Sequence changes in a nanobody directed at a response regulatory domain

The target was a response regulatory domain-containing protein from Eubacteriales.

Target sequence: MRRIVLDAQYSVMTSALTMALKHGRPDFQVQNAGPKTKDIVKLCRSCRADVLLLEVCPHPPRTLQDRLLLANDLRDVCPHCKTVLLVDEAEYPELATAVCLAKKDHIVDDFVYASVSPAYLSAMMDTL

Starting nanobody, numbered sequentially along the chain: EVQLVESGGGLVQAGGSLRLSCVASGIISDIYSMAWYRQPPGNERDWVATIFVDDNHYADSVKGRFTVSRDNAKNTLYLQMNSLEPEDTATYYCWDWGKLIWGQGTLVTVSS

All structures and all effects on binding described here came from computation, and none was measured.

1. The first mutant was V53A+W97L. Binder Val53, in CDR2, had only grazed target Leu69, whereas Trp97, in CDR3, had rested on a hydrophobic patch of target Leu64, Leu68, Leu101, Ala102 and Ile107. The predicted outcome for binding was a steep decline, and no reliable complex emerged. Leucine probably covered too little of the patch, although V53A may have contributed. The starting design remained the current lead.

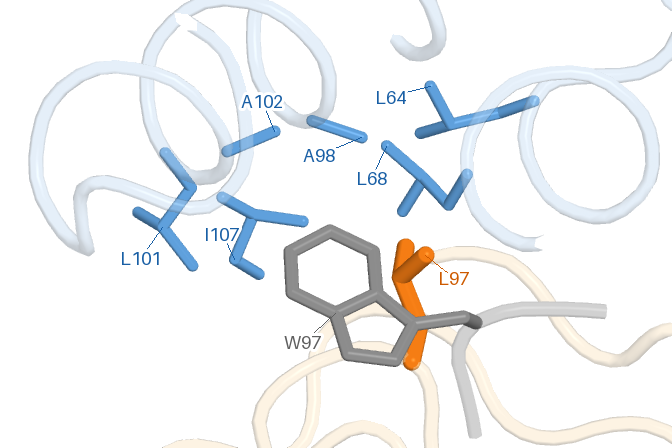
The W97L site, with the old side chain in gray, the new one in orange, and target Leu64, Leu68, Ala98, Leu101, Ala102 and Ile107 in blue. The close-ups each come from a single predicted structure, whose polar contacts are dashed; the text counts only contacts that most of the models share.

2. F52A removed a CDR2 ring that had lain against target Leu68, Leu69, Asn72 and Ile107. With this change present, the binder's hold was expected to loosen greatly. The mutant could not be placed with confidence and was dropped. As the sole change, it suggested that the interface depended on nonpolar bulk here that a methyl group could not supply.

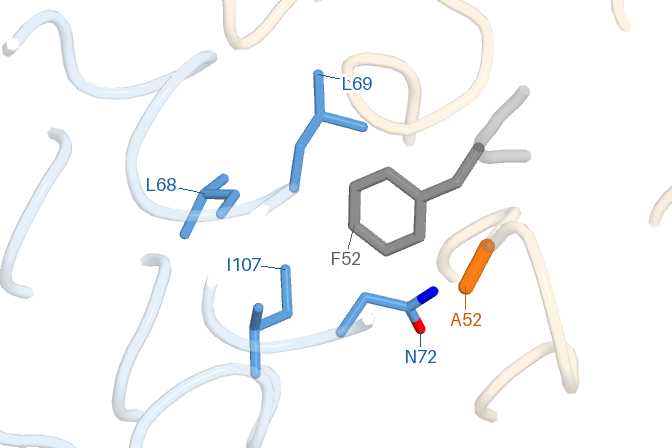
F52A beside target Leu68, Leu69, Asn72 and Ile107.

3. Y32N put a small amide in place of a CDR1 ring that had brushed target Gln65. Modelling indicated that it strengthened the interface, and the mutant became the current lead. Binder Asn32 made only a glancing contact with target Leu69, so the contacts did not explain the gain.

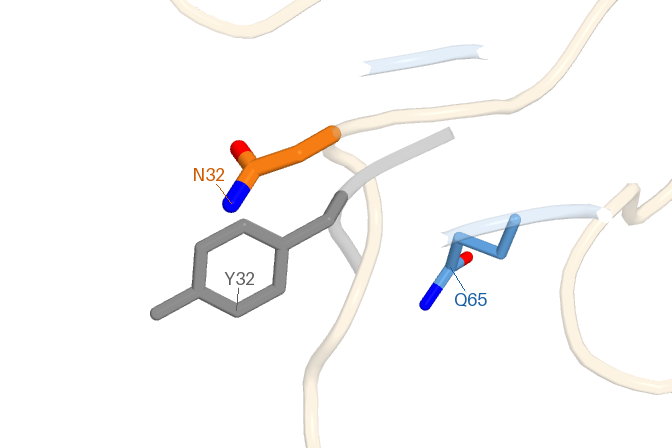
Y32N beside target Gln65.

4. I28T+S33I altered two CDR1 residues: Ile28, which had no lasting contact, and Ser33, which had hydrogen-bonded to target Gln65. Predicted binding afterwards was much stronger. Binder Ile33 bonded to Gln65 through its backbone and lay against target Gln65, Leu68 and Leu69. Binder Asn32 gained a hydrogen bond to Gln65 and Trp97 reached target Ala98, while Phe52 lost Leu69. Since Thr28 made no steady contact, burial of the target leucines by isoleucine was the likelier cause, though it was not tested alone. Both changes were carried forward.

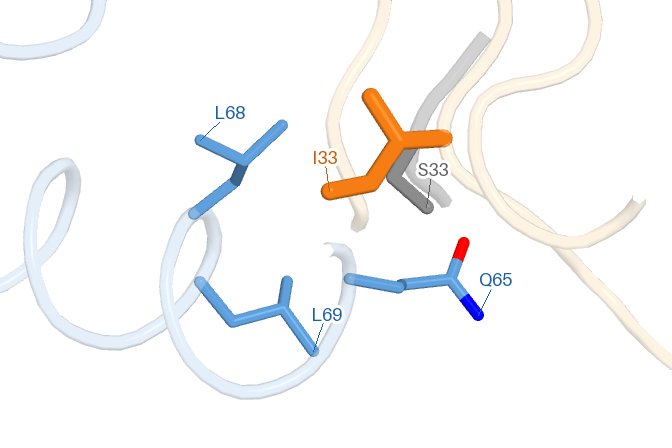
S33I with target Gln65, Leu68 and Leu69.

5. N32D+D55Y+G98A+L100R spanned all three binder loops. Asn32 and Asp55 had hydrogen-bonded to target Gln65 and Asn72 respectively, Gly98 had skimmed Gln65, and Leu100 had leaned on target Ala98. The computed result was a sharp decline in binding, and the lead was kept. With no dependable structure, the cause stayed open: new charges at the interface, lost hydrogen bonds and crowding were all plausible.

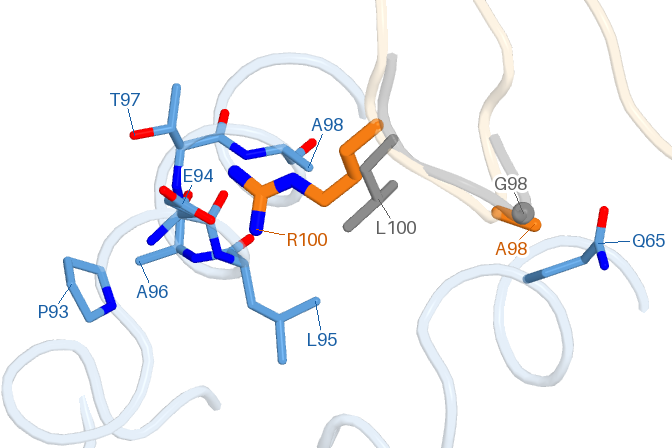
L100R and G98A, laid onto the earlier design's pose, near target Gln65 and the stretch from Pro93 to Ala98.

6. N32K+I33Q+F52Q+H57T changed binder residues facing one target helix. Asn32 had engaged target Gln65; Ile33, Gln65, Leu68 and Leu69; Phe52, Leu68 and Asn72; and His57, Asn72 and Arg75. With these changes, the binder's grip was predicted to slacken severely. No credible pose was found, and none of them was kept. Polar glutamines probably suited the target leucines poorly, but the blame could not be apportioned.

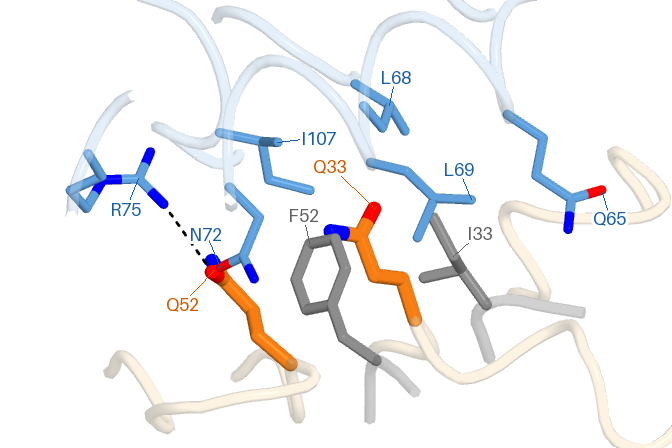
I33Q and F52Q among target Gln65, Leu68, Leu69, Asn72, Arg75 and Ile107.

7. I33Y+G98S enlarged binder Ile33, which had covered target Gln65, Leu68 and Leu69, and binder Gly98, which had just reached Gln65. The calculation pointed to a much weaker interface, and the lead stood. The binding arrangement was uncertain, but either larger side chain may have crowded the space around Gln65.

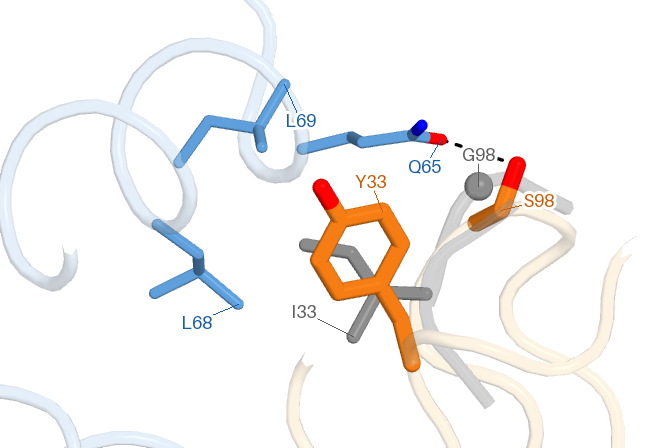
I33Y and G98S near target Gln65, Leu68 and Leu69.

8. N32W+W95L+W97F+L100I combined a change at binder Asn32, the partner of target Gln65, with three in CDR3. There Trp95 had touched target Leu101, Trp97 the hydrophobic patch, and Leu100 target Ala98. Binding was predicted to be far weaker, and the mutant, lacking a trustworthy pose, was set aside. Shrinking both tryptophans may have uncovered nonpolar surface, although no change was isolated.

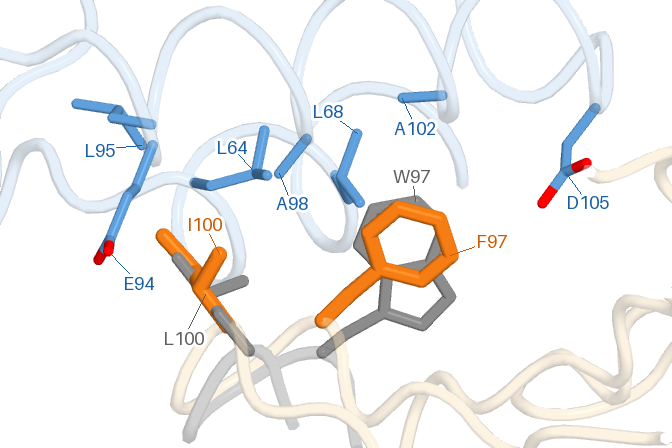
W97F and L100I with target Leu64, Leu68, Glu94, Leu95, Ala98, Ala102 and Asp105.

9. I31N was made at a CDR1 position that had no persistent contact with the target. The predicted outcome for binding was essentially no change. Binder Asn31 was equally uninvolved, which probably explained why a polar residue served as well as a hydrophobic one. The lead stayed as it was.

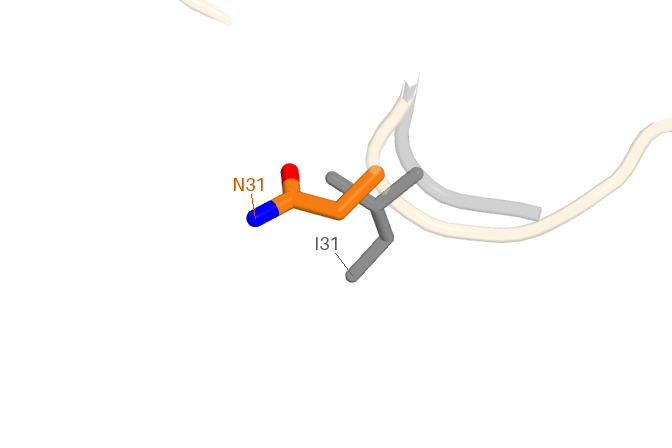
I31N, with no target residue near enough to be drawn.

10. V53F+W97L replaced binder Val53, at the edge of target Leu69, and binder Trp97, on the hydrophobic patch. Given this pair, the modelled hold loosened greatly. Phe53 met target Leu69 and Asn72, but Leu97 retained only target Leu68, Ala102 and Ile107, and the CDR1 hydrogen bonds to target Gln65 disappeared. New contacts from binder Trp47 and Thr50 around target Asp105 did not compensate. As in the first mutant, leucine seemed too small for the patch, and neither change was adopted.

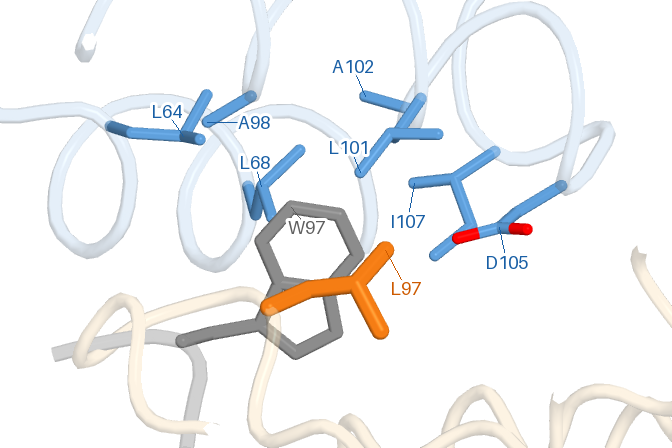
W97L facing target Leu64, Leu68, Leu101, Ala102 and Ile107.

11. D55G+W97I removed the binder carboxylate that had bonded to target Asn72 and exchanged the indole on the hydrophobic patch for a branched aliphatic group. Modelling indicated a greatly weakened interface, with no well-defined complex, so the lead was retained. The result fitted a need for an aromatic ring at binder position 97, though losing Asp55 could also have mattered.

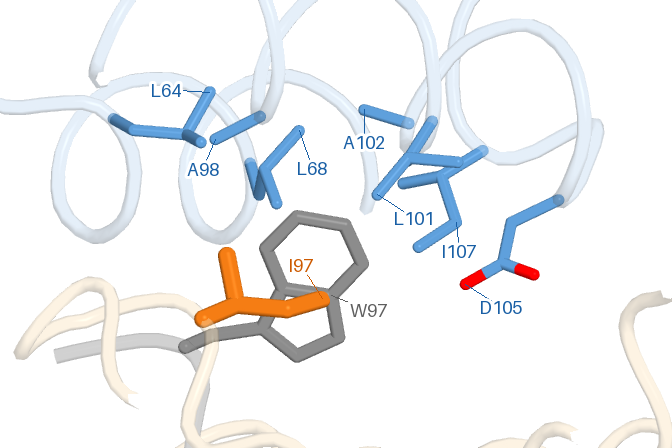
W97I facing target Leu64, Leu68, Leu101, Ala102 and Ile107.

12. N32L replaced the binder amide that had touched and hydrogen-bonded to target Gln65. Computed binding was about the same, and the lead did not change. Leu32 still lay against Gln65 and bonded to it through the backbone, as binder Asp30 and Gly98 now did too. The side-chain amide therefore appeared dispensable when main-chain groups could satisfy this glutamine.

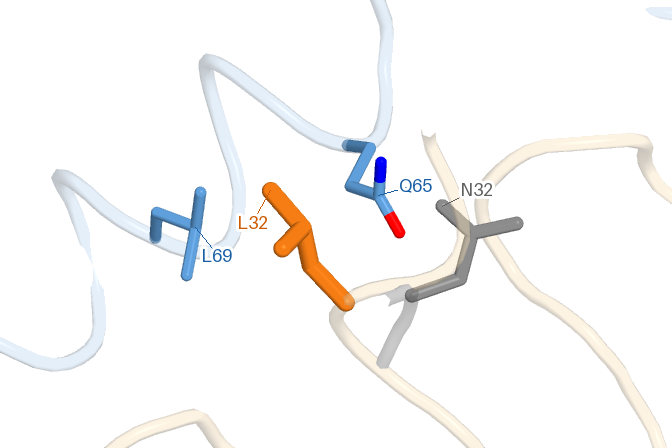
N32L beside target Gln65 and Leu69.

13. N32Y+I33L+F52Y+D55S affected binder Asn32 and Ile33, which together had covered target Gln65, Leu68 and Leu69, and binder Phe52 and Asp55, which together had met Leu68 and Asn72. The predicted outcome was a large decline, and the mutant was discarded. Ser55 kept the bond to Asn72, but Tyr32 scarcely reached Gln65, Leu33 lost Leu69 and Tyr52 lost Leu68. Several small losses of fit along the target helix may have added up.

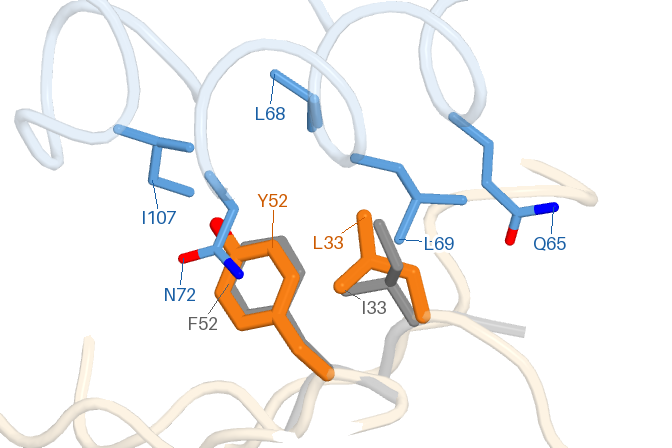
I33L and F52Y with target Gln65, Leu68, Leu69, Asn72 and Ile107.

14. F52Y+W97Y substituted tyrosine for binder Phe52, on target Leu68 and Asn72, and binder Trp97, on the hydrophobic patch. With both present, the hold was expected to loosen, and the lead was kept. Tyr97 covered most of the patch and hydrogen-bonded to target Asp105 and the backbone of Leu101 and Ala102. However, Tyr52 traded Leu68 for target Ile107, binder Asp55 lost its bond to Asn72, and binder Glu44 lost its salt bridge to target Lys104. These losses apparently outweighed the new bonds.

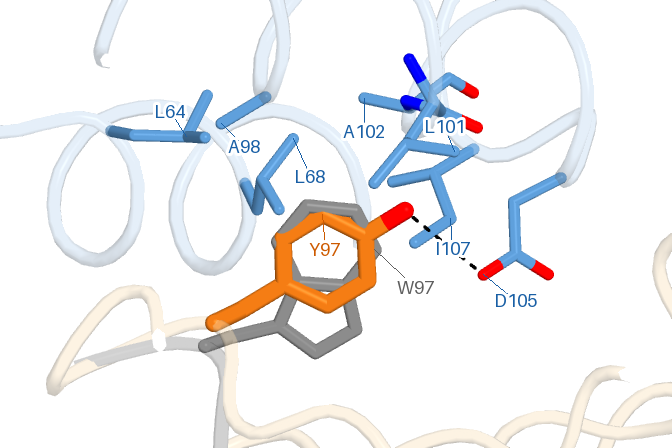
W97Y among target Leu64, Leu68, Leu101, Ala102, Asp105 and Ile107.

15. D55A+G98K shortened binder Asp55, a hydrogen-bond partner of target Asn72, and added a long side chain at binder Gly98, which had grazed target Gln65. The calculation showed a much weaker interface, so neither change was kept. Ala55 hardly reached Asn72, and Lys98 pressed on Gln65 while binder Asn32 lost its hold there. Both the missing bond and displacement of Asn32 were plausible causes.

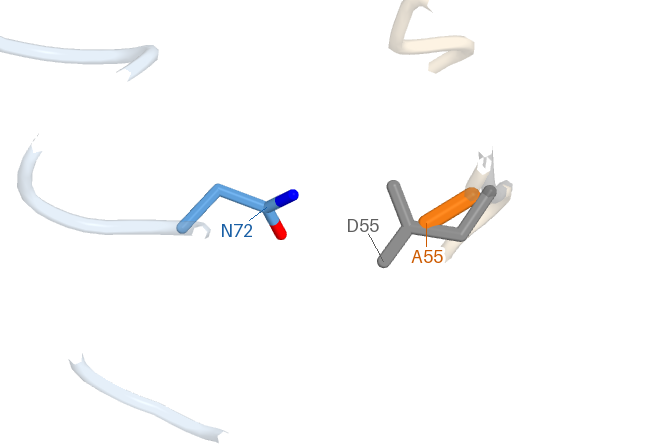
D55A beside target Asn72.

16. N32Q+G98L changed two binder neighbours of target Gln65: Asn32, which had bonded to it, and Gly98, which had touched it lightly. Predicted binding was far weaker, and the lead remained. Gln32 made a backbone bond to Gln65 and reached target Leu69, while Leu98 rested on Gln65, so the contacts offered no clear explanation. Because position 32 had tolerated leucine, the loss of glycine's compactness or backbone freedom was the stronger suspect.

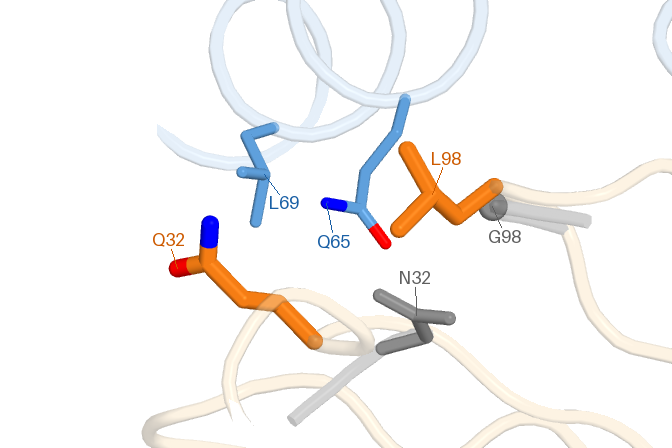
N32Q and G98L near target Gln65 and Leu69.

17. I31N+V53P+W97Y+K99N altered binder Ile31 and Lys99, neither in steady contact, Val53, at the margin of target Leu69, and Trp97, on the hydrophobic patch. The predicted outcome for binding was an improvement, and all four changes entered the current lead. Pro53 settled against Leu69, while Tyr97 covered most of the patch and again bonded to target Asp105 and the backbone of Leu101 and Ala102. Binder Tyr37 and Thr50 gained bonds to the Leu101 backbone and Asp105 respectively, although binder Glu44 lost its salt bridge. Tyrosine's combination of ring and hydroxyl may have paid off with Phe52 retained, unlike in mutant 14, but proline could equally have contributed.

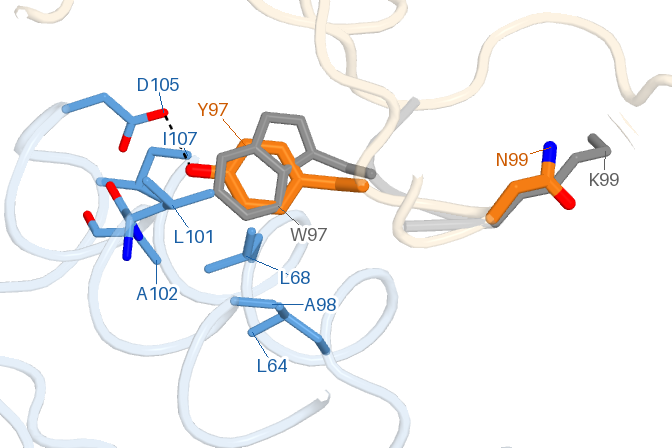
W97Y and K99N with target Leu64, Leu68, Leu101, Ala102, Asp105 and Ile107.

18. I33D+T50H replaced binder Ile33, seated on target Gln65, Leu68 and Leu69, and CDR2 Thr50, bonded to target Asp105. With this pair in place, the binder's hold was predicted to loosen sharply, and the lead stood. His50 kept the Asp105 bond and touched target Ile107, which binder Tyr97 no longer reached. Asp33 retained only the backbone bond to Gln65. Placing a carboxylate beside two leucines was probably the main cost.

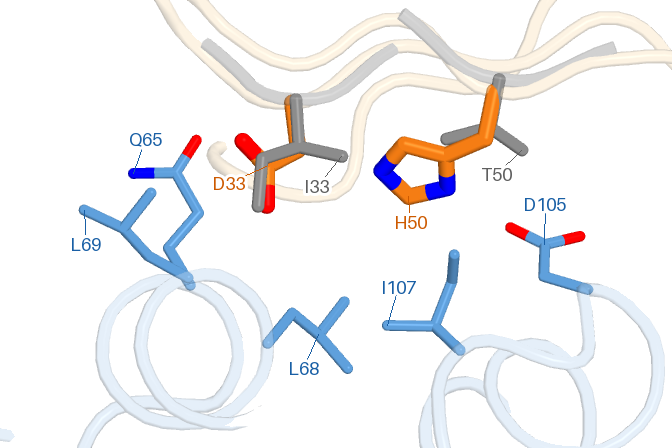
I33D and T50H near target Gln65, Leu68, Leu69, Asp105 and Ile107.

19. N32I+Y97N+G98P+L100P changed binder Asn32, bonded to target Gln65, and three CDR3 residues. Tyr97 had occupied the patch, Gly98 had brushed Gln65, and Leu100 had skimmed target Leu64, Leu95 and Ala98. Modelling indicated a severely weakened interface and gave no reliable pose, so the lead was unchanged. Removing the ring probably uncovered the patch, and two prolines may have distorted the loop.

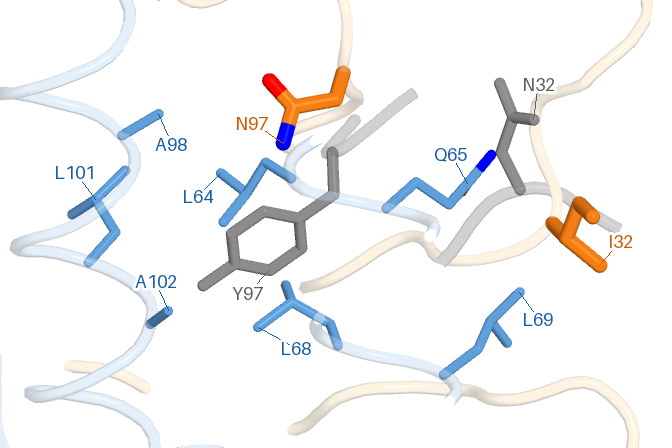
Y97N and N32I, laid onto the earlier design's pose, near target Leu64, Gln65, Leu68, Leu69, Leu101 and Ala102.

The best design overall was mutant 17, which carried I28T+I31N+Y32N+S33I+V53P+W97Y+K99N relative to the start. It was predicted to bind far better than the starting nanobody, with a confidently modelled interface.

Final sequence: EVQLVESGGGLVQAGGSLRLSCVASGITSDNNIMAWYRQPPGNERDWVATIFPDDNHYADSVKGRFTVSRDNAKNTLYLQMNSLEPEDTATYYCWDYGNLIWGQGTLVTVSS

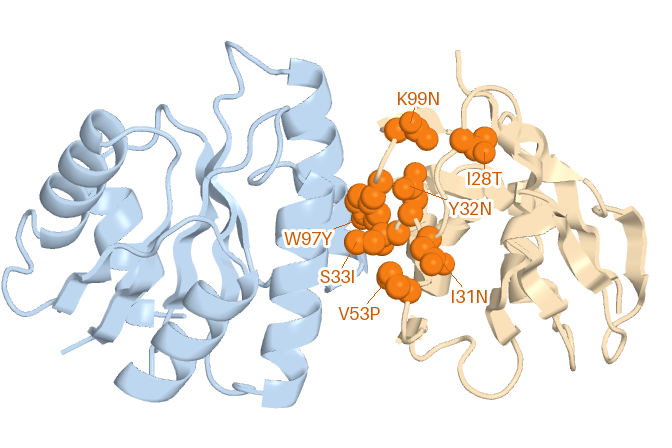
The final complex, with the target in pale blue, the binder in pale orange and the side chains that differ from the start as orange spheres.

Taken together, the predictions favored a binder that covered the target's hydrophobic helical surface and hydrogen-bonded to the polar residues around it. At binder position 97 they favored a large aromatic residue over target Leu64, Leu68, Leu101, Ala102 and Ile107, either tryptophan or a tyrosine that also bonded to Asp105 and the nearby backbone. They favored phenylalanine at binder position 52, against target Asn72 and Ile107, and isoleucine at 33, over target Leu68 and Leu69, with binder Pro53 alongside. Binder Tyr37, Trp95 and Trp102 supplied further aromatic surface around target Leu101, and binder Trp47 lay on target Asp105 and His106.

At the polar margin, the preferred design paired binder Asn32 and the Ile33 backbone with target Gln65, binder Asp55 and His57 with target Asn72, His57 also with target Arg75, and binder Thr50 with target Asp105. Binder position 31 accepted isoleucine or asparagine, and position 32 asparagine or leucine. The predictions argued most directly against alanine at 52. Less certainly, because these changes always came with others, they also disfavored a nonaromatic residue at 97, a polar, charged or bulky one at 33, tyrosine at 52, and replacement of Asp55 or Gly98.